Substitutions in a minibinder against a bacterial four helix bundle protein

Target, the four helix bundle protein: MFKFTQLRAWQNARKFAVEVYRLTSEFPSDERYGLTAQIRRSSVSVSANIAEGFSRQGAKEKAQFYSIALGSLTETLSHAYIANDLGFLPSDRLQLLEEKVTDIHKMTNGLIKSAKGRTS

Starting binder, 82 residues: SEARDRRLFNRLLRLTRAYIEFVDDDDDDGGDDVDDRLLSTFDWYLALLRYIPRRRPSLRRPVDALIAELEAAERRFKARRS

Predicted structure:
């Protein structure tokens, strides 16, 4: 049986969330329940929405949750820009996150297109 | 640099237009919870696009055009979900 853990988009979203946790471990402790929590939550939501889309039966429902995962990617990047403005996240690390977001976005769009074209 | 700014804009363009394409093709009334999540997704795309010109003023004109595309898509989505 094919499992969501075999999806490239999910595998990369999982690694992305781990990287966000690693990068934000250096944020000021004052942000533990602020920006740090916000960016970590949104990064984990990417993989969660991909997994939920995989578990849905209907092609349109699958595509809807995959598209919500794209929103979580965008939210994570928005938080990263704020972190960079505040001096918490260096610009080279922000650029790394931009590149990873772009890659996962492409993979997730691939899932959307596949779901719409797939025969049940 | 100009090349870096162009690369950033191309990423934003692809991200934004991929979402617009999905929403325009989605005629399924997914229920209130799914529709709310799709509307929140518009909000996060808009927030990102509105933030970029503050950091990279050279991108203001092309990003403003992309914001207009996204806002039009949001209006179409809301009209279909009466």
């Amino acid at each position: 049986m094919f499992k969501f853990t075999q999806l490239r988009a999910w595998q990369n979203a999982r690694k992305f969330a781990v990287e966000v946790y690693r990068l934000t471990s250096e944020f000021p402790s004052d942000e533990r329940y602020g920006l740090t929590a916000q960016i970590r939550r949104s990064s984990v939501s990417v993989s969660a929405n991909i997994a939920e889309g995989f578990s849905r039966q209907g092609a349109k429902e699958k595509a809807q949750f995959y598209s919500i995962a794209l929103g979580s990617l965008t939210e994570t990047l928005s938080h990263a820009y704020i972190a960079n403005d505040l001096g918490f996240l260096p610009s080279d690390r922000l650029q790394l996150l931009e590149e990873k977001v772009t890659d996962i976005h492409k993979m997730t769009n691939g899932l959307i297109k596949s779901a719409k074209g797939r025969t049940s | 640099s100009e090349a870096r700014d162009r690369r950033l804009f191309n990423r934003l363009l692809r991200l934004t237009r991929a979402y617009i394409e999905f929403v325009d093709d989605d005629d399924d009334d997914g229920g209130d919870d799914v529709d709310d999540r799709l509307l929140s997704t518009f909000d996060w795309y808009l927030a990102l696009l509105r933030y970029i010109p503050r950091r990279r003023p050279s991108l203001r004109r092309p990003v403003d055009a992309l914001i207009a595309e996204l806002e039009a898509a949001e209006r179409r989505f809301k009209a279909r979900r009466s």

Every structure and binding effect described here is a computational prediction, not a measurement.

1. Q: In the starting binder, the first reference for comparison, L15 rests on target H105, F22 on target A63, Q64, S67, I112 and K116, and L48 on target T74, L77 and Y81. Should L15F, F22V and L48Y go into the affinity-maturation round? A: No; together they are predicted to undermine binding. The variant has no reliable placement on the target, and no single substitution can be blamed.

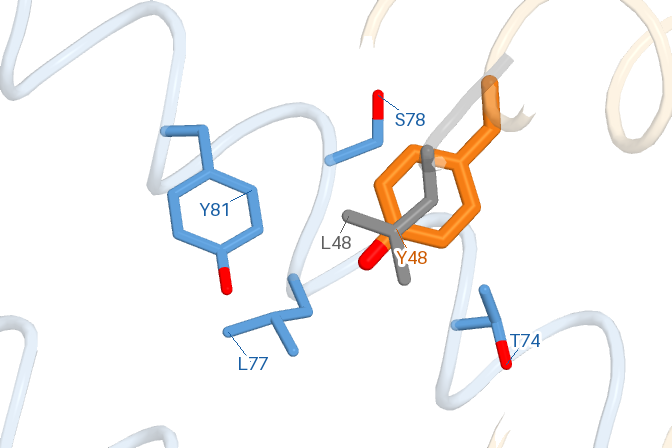
L48Y beside target T74, L77, S78 and Y81, with the old side chain gray, the new one orange and target residues blue. Throughout, dashed lines are the polar contacts of just the one model drawn; the text counts only contacts that most of the models share.

2. Q: Binder D27 grazes target K60, V34 lies against target Q64, and L38 brushes target Q64, S67 and I68. Can you tell me whether D27Y, V34H and L38D together improve or worsen binding? A: They are predicted to worsen it. How this variant docks is uncertain, so contacts cannot explain the loss.

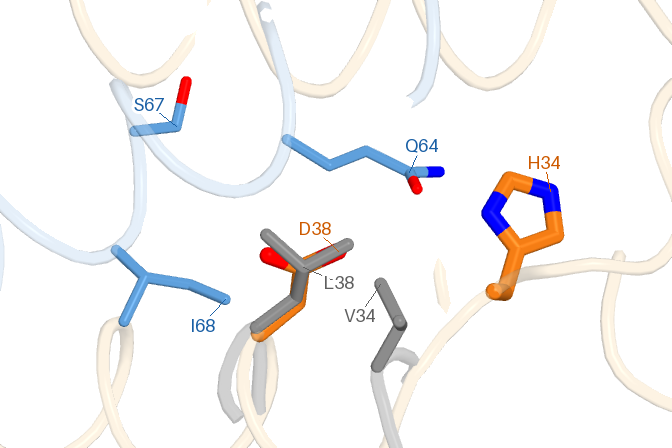
V34H and L38D laid onto the reference pose, near target Q64, S67 and I68.

3. Q: Binder R4 just reaches target Q95, F22 spans the target patch from A63 to K116, and L48 meets target T74, L77 and Y81. How would you categorise R4H, F22L and L48W together? A: Affinity-reducing, by prediction. No dependable complex emerges. Shrinking F22 or enlarging L48 may spoil the fit, as in variant 1, but neither is tested alone.

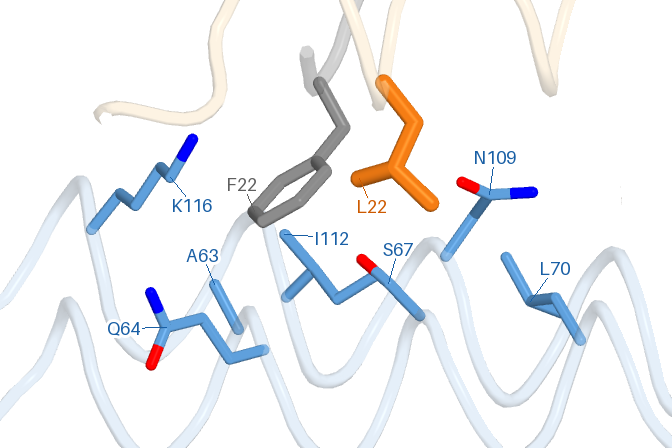
F22L among target A63, Q64, S67, I112 and K116.

4. Q: D25, on the binder's first helix, forms a salt bridge with target K116. Should D25R go forward? A: No; it is expected to weaken binding. The variant's placement is unresolved. Reversing the charge probably turns attraction to the lysine into repulsion.

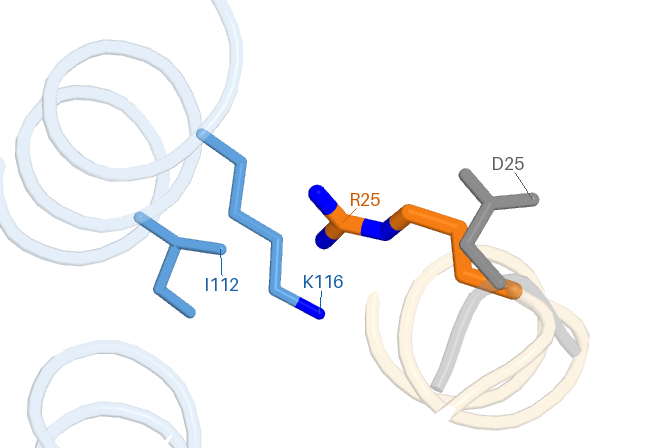
D25R near target I112 and K116.

5. Q: On the binder's second helix, W44 covers target T74, E75, S78 and H79, Y45 touches target T74 and hydrogen-bonds to H105, and I52 meets target Y81. Do W44H, Y45S and I52V together improve or worsen binding? A: They worsen it in the prediction, leaving no trustworthy docking. All three side chains shrink, perhaps removing too much contact surface at once.

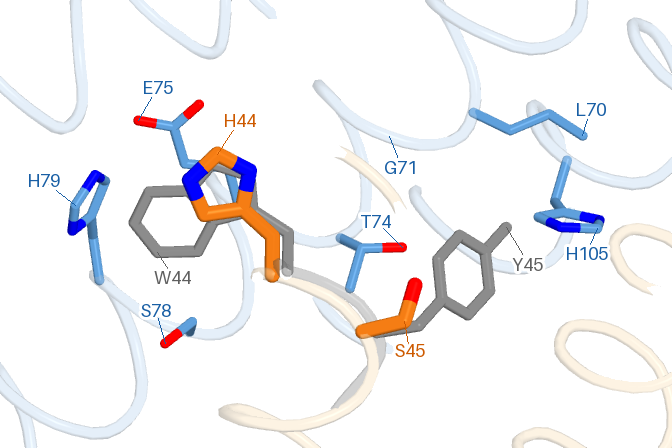
W44H and Y45S laid onto the reference pose, near target T74, E75, S78 and H105.

6. Q: L15, on the binder's first helix, lies against target H105. Is L15M affinity-enhancing, affinity-reducing or affinity-neutral? A: Strongly affinity-enhancing, as computed, and this variant becomes the reference. M15 keeps H105 and reaches target V101, probably because its flexible, unbranched, nonpolar side chain fits the surface better. Binder R37 gains a hydrogen bond to target N49 and R55 one to the target Y81 backbone, while R11 loses its salt bridge with target E99.

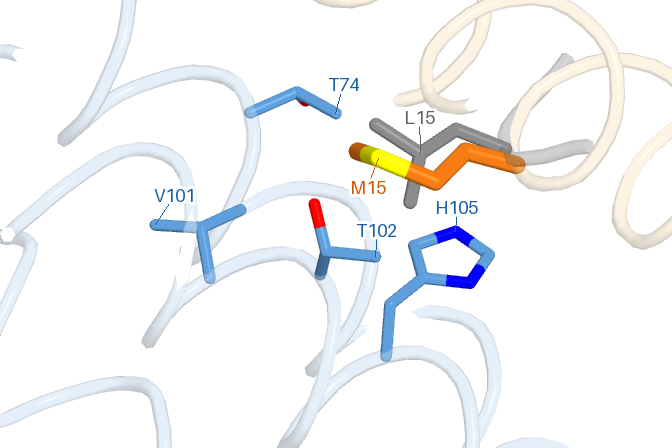
L15M beside target V101, T102 and H105.

7. Q: D26, in the loop after the binder's first helix, hydrogen-bonds to target Q64. Should D26M be kept? A: No; predicted binding drops sharply. The variant finds no settled position. Methionine lacks both the charge and the hydrogen-bonding oxygens of aspartate, which may help hold this loop against the target.

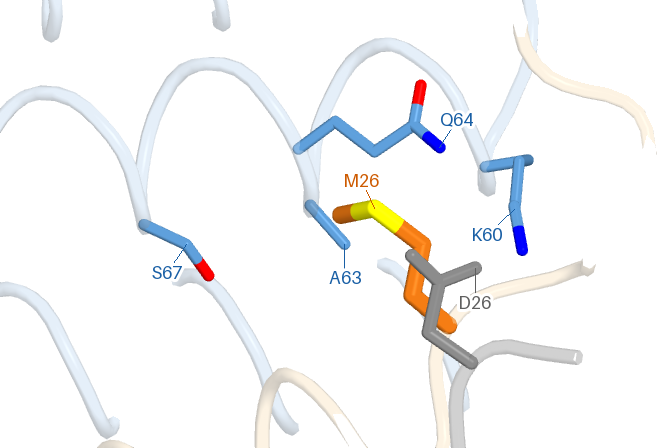
D26M laid onto the reference pose, near target K60 and Q64.

8. Q: L38, on the binder's second helix, only skims target Q64, S67 and I68. Can you tell me whether L38H improves or worsens binding? A: It greatly worsens modelled binding. H38 grazes only S67. Binder M15 gains target T102, but Y19 loses target S67, F22 loses target Q64, and the D25 salt bridge to target K116 breaks. Leucine may support its neighbours in a way a polar residue cannot.

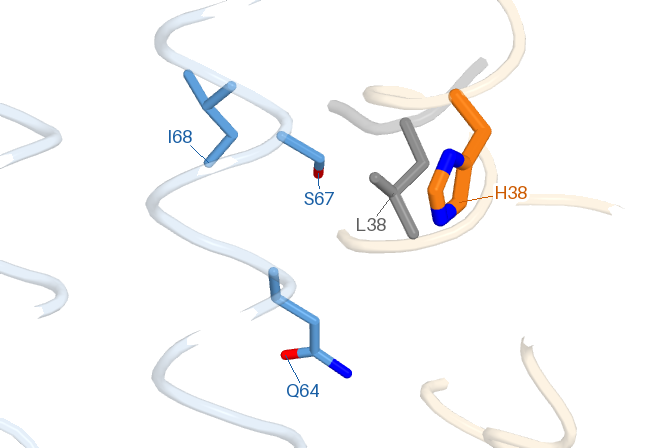
L38H near target Q64, S67 and I68.

9. Q: Binder M15 contacts target V101 and H105. Which category fits M15Q? A: Affinity-reducing, with a large predicted loss. Q15 keeps H105 but not V101, and binder R55 loses its bond to the target Y81 backbone, although W44 gains a hydrogen bond to target E75. Glutamine is about as long as methionine, so its polar tip is the likely problem.

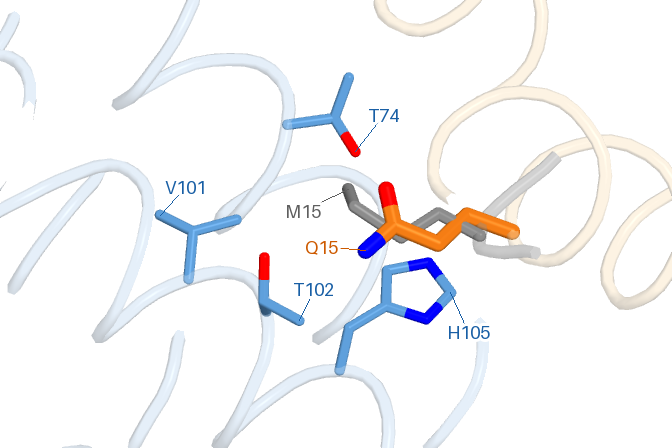
M15Q beside target V101, T102 and H105.

10. Q: Binder W44 now sits against target E75, S78 and H79. Should W44H alone go into the affinity-maturation round? A: Yes; it is predicted to boost binding, and this variant becomes the reference. H44 keeps E75 and trades S78 and H79 for target G71. A smaller, polar ring may suit the glutamate's surroundings better. Variant 5 also carried W44H, so its loss probably involves the accompanying substitutions.

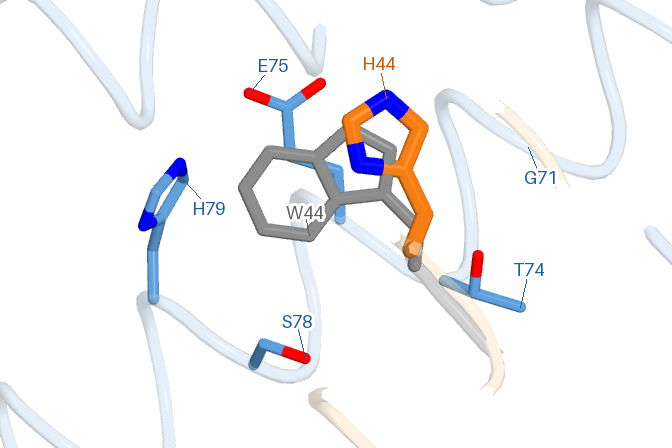
W44H among target G71, E75, S78 and H79.

11. Q: Binder T41 lies over target G71, Y45 touches target L70 and T74 and hydrogen-bonds to H105, and R61, on the third helix, has no lasting target contact. Do T41Q, Y45S and R61E together improve or worsen binding? A: They are predicted to worsen it greatly. The docking is too uncertain to show which substitution is responsible.

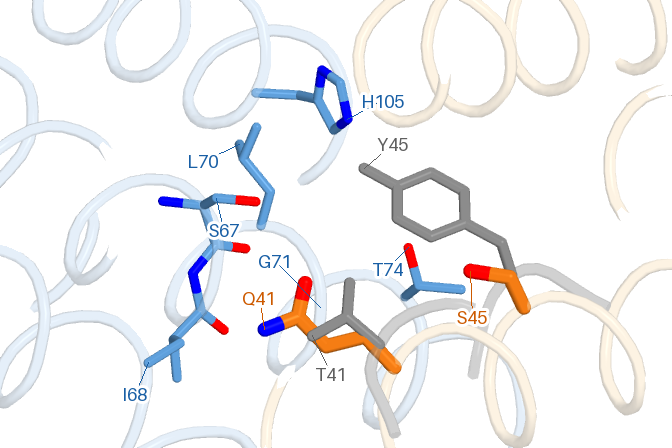
T41Q and Y45S near target L70, G71, T74 and H105.

12. Q: Binder T41 faces target G71, which has no side chain. How would you categorise T41Q alone? A: Strongly affinity-reducing in the calculation. Q41 keeps G71, adds target I68 and hydrogen-bonds to the target S67 backbone, yet binder Y19 loses target S67 and Y45 loses target L70. The longer side chain probably crowds a close approach between helices. It could account for much of the loss in variant 11.

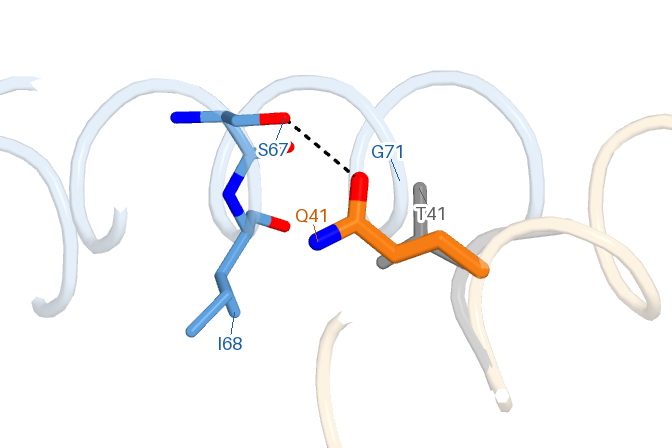
T41Q beside target S67, I68 and G71.

13. Q: Binder V23 has no lasting target contact, D29 grazes target K60, and L38 brushes target Q64, S67 and I68. Should V23L, D29G and L38K go forward? A: No; they are expected to undermine binding severely. None of the new residues holds a target contact, and binder Y19 loses target S67, D26 its bond to target Q64, and V34 its contact with target F65. A polar residue at 38 is again suspect, though not isolated here.

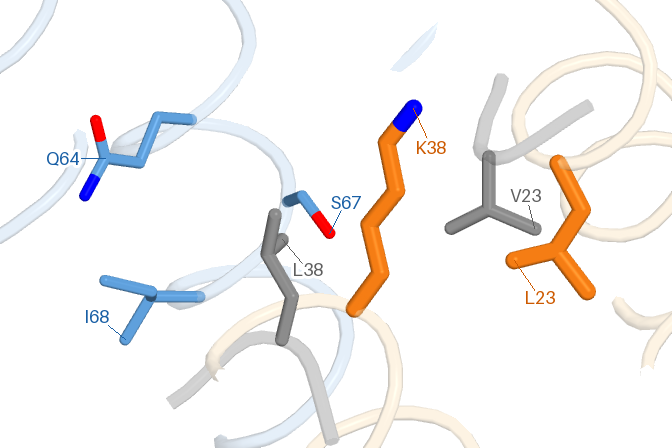
L38K and V23L, with target Q64, S67 and I68.

14. Q: Y51, on the binder's second helix, lies against target Y81, I82 and D85 and hydrogen-bonds to D85. Does Y51R improve or worsen binding? A: It makes predicted binding far worse. R51 keeps Y81 and forms a salt bridge with D85 but loses I82. Binder Y19, V34 and H44 also lose contacts, while R11 gains a salt bridge with target E98. The new charge pairs apparently cannot replace the ring's broad packing.

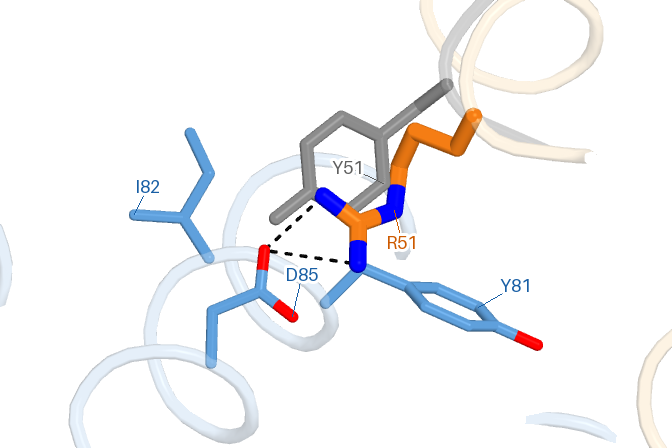
Y51R beside target Y81, I82 and D85.

15. Q: Binder R4 hydrogen-bonds to target Q95, loop residue G31 has no lasting target contact, and V34 meets target Q64 and F65. Which category fits R4Q, G31D and V34I together? A: Affinity-enhancing, by prediction, and all three enter the reference. Q4 lets go of the target, D31 lies near the like charge of target E61, and I34 keeps both contacts. Isoleucine may fill the space better, but the contacts do not explain the gain, and no substitution can be credited alone.

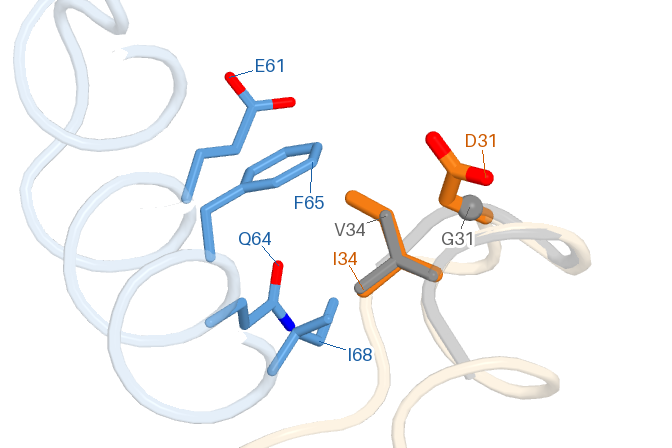
V34I and G31D near target E61, Q64, F65 and I68.

16. Q: In this reference, binder M15 rests on target H105. Should M15F go into the affinity-maturation round? A: Optional; predicted binding is about the same, so M15 stays. F15 touches target V101 and H105, and binder L38 settles against target Q64 and I68. However, T41 loses target G71, and Y45 loses target L70 and its bond to H105. The gains and losses may cancel.

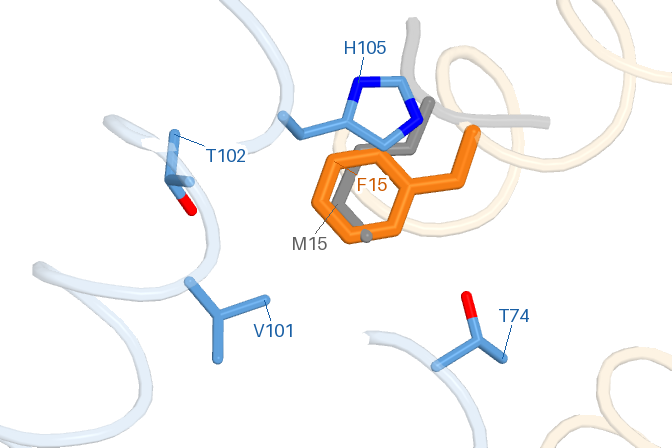
M15F beside target V101, T102 and H105.

17. Q: Binder Y51 still contacts target Y81, I82 and D85, hydrogen-bonding to the last. Does Y51R improve or worsen binding in the current reference? A: It again worsens computed binding greatly. R51 pairs with D85 and keeps Y81 but gives up I82, and binder Y19, D26 and D27 lose contacts too. The repeat suggests that this site prefers the aromatic ring to a complementary charge.

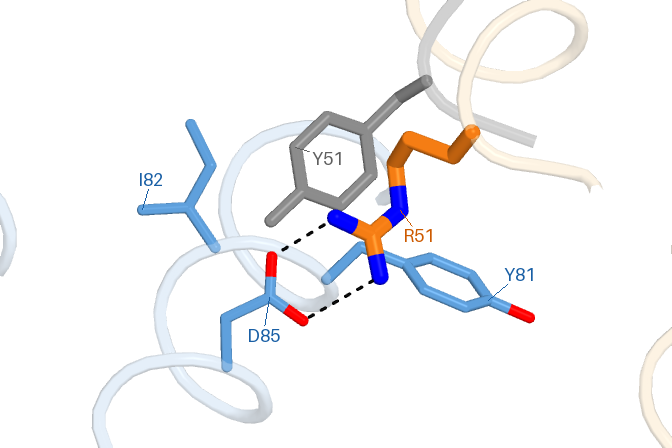
Y51R with target Y81, I82 and D85.

18. Q: A18, on the binder's first helix, lightly touches target H105 and N109. How would you categorise A18D? A: Affinity-neutral, as modelled, so A18 stays. D18 lies against N109 and hydrogen-bonds to it, while binder D26 loses its packing against target Q64. The new bond may only repay the cost of drawing a charged group out of water.

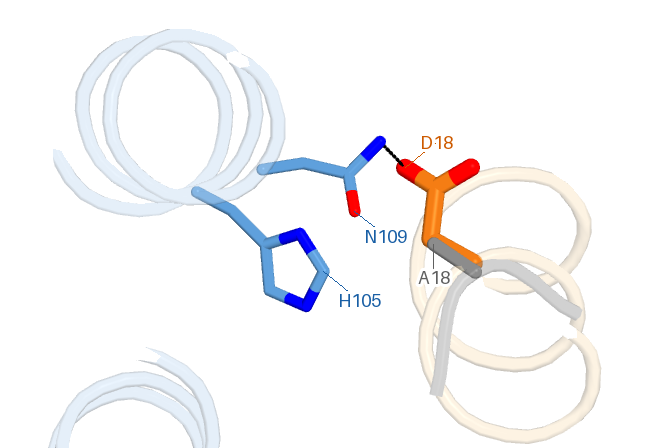
A18D beside target H105 and N109.

19. Q: Binder D26 both rests against target Q64 and hydrogen-bonds to it. Should D26N be kept? A: No; it is predicted to weaken binding. N26 keeps the hydrogen bond but loses the packing. Since methionine also does poorly here, the negative charge probably matters, perhaps because target K60 is nearby.

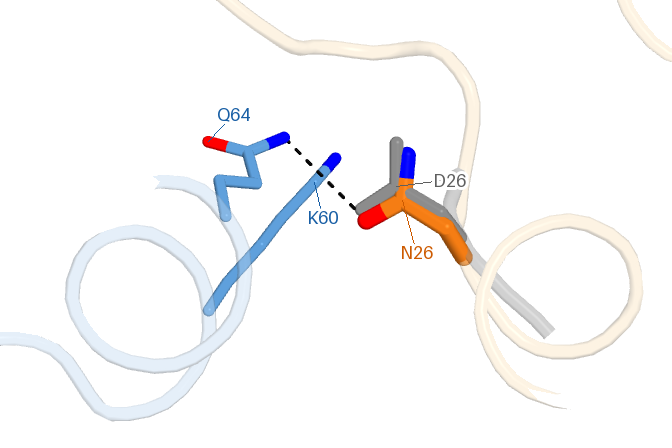
D26N near target K60 and Q64.

The best design overall is variant 15, carrying R4Q, L15M, G31D, V34I and W44H. Its modelled interface is confident, and it is predicted to bind far better than the start.

Final binder: SEAQDRRLFNRLLRMTRAYIEFVDDDDDDGDDDIDDRLLSTFDHYLALLRYIPRRRPSLRRPVDALIAELEAAERRFKARRS

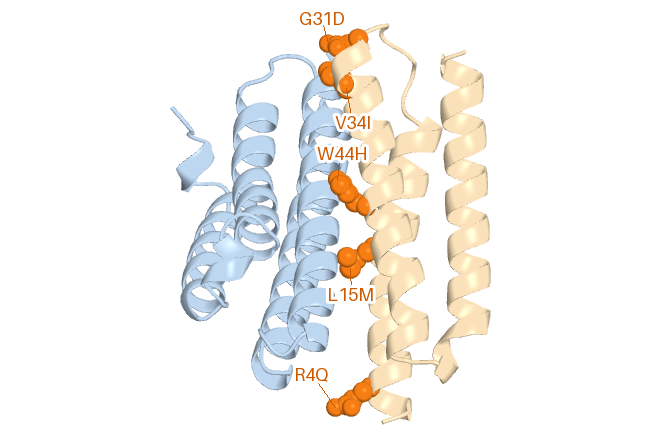
The final complex, with the target pale blue, the binder pale orange and side chains that differ from the start as orange spheres.

For this target, the predictions favor an interface carried by the binder's first two helices and the loop between them. Position 15 wants methionine or phenylalanine against target H105, and Y51 should keep its ring against target Y81, I82 and D85. Compact T41 suits target G71, histidine beats tryptophan at 44 beside target E75, and leucine is preferred at 38. Aspartates are favored at 25, opposite target K116, and at 26, beside target Q64.

Binder F22, Y45 and L48 make broad contacts and look worth keeping, although they are only ever changed alongside other residues. Y19 on target S67 and R55 at target N84 and D85 also contribute contacts but are untested.

The predictions argue against polar residues at 15 and 38, a long side chain at 41, arginine at 51, and loss of the negative charge at 25 or 26. They give no reward for an added hydrogen bond or salt bridge that costs packing elsewhere.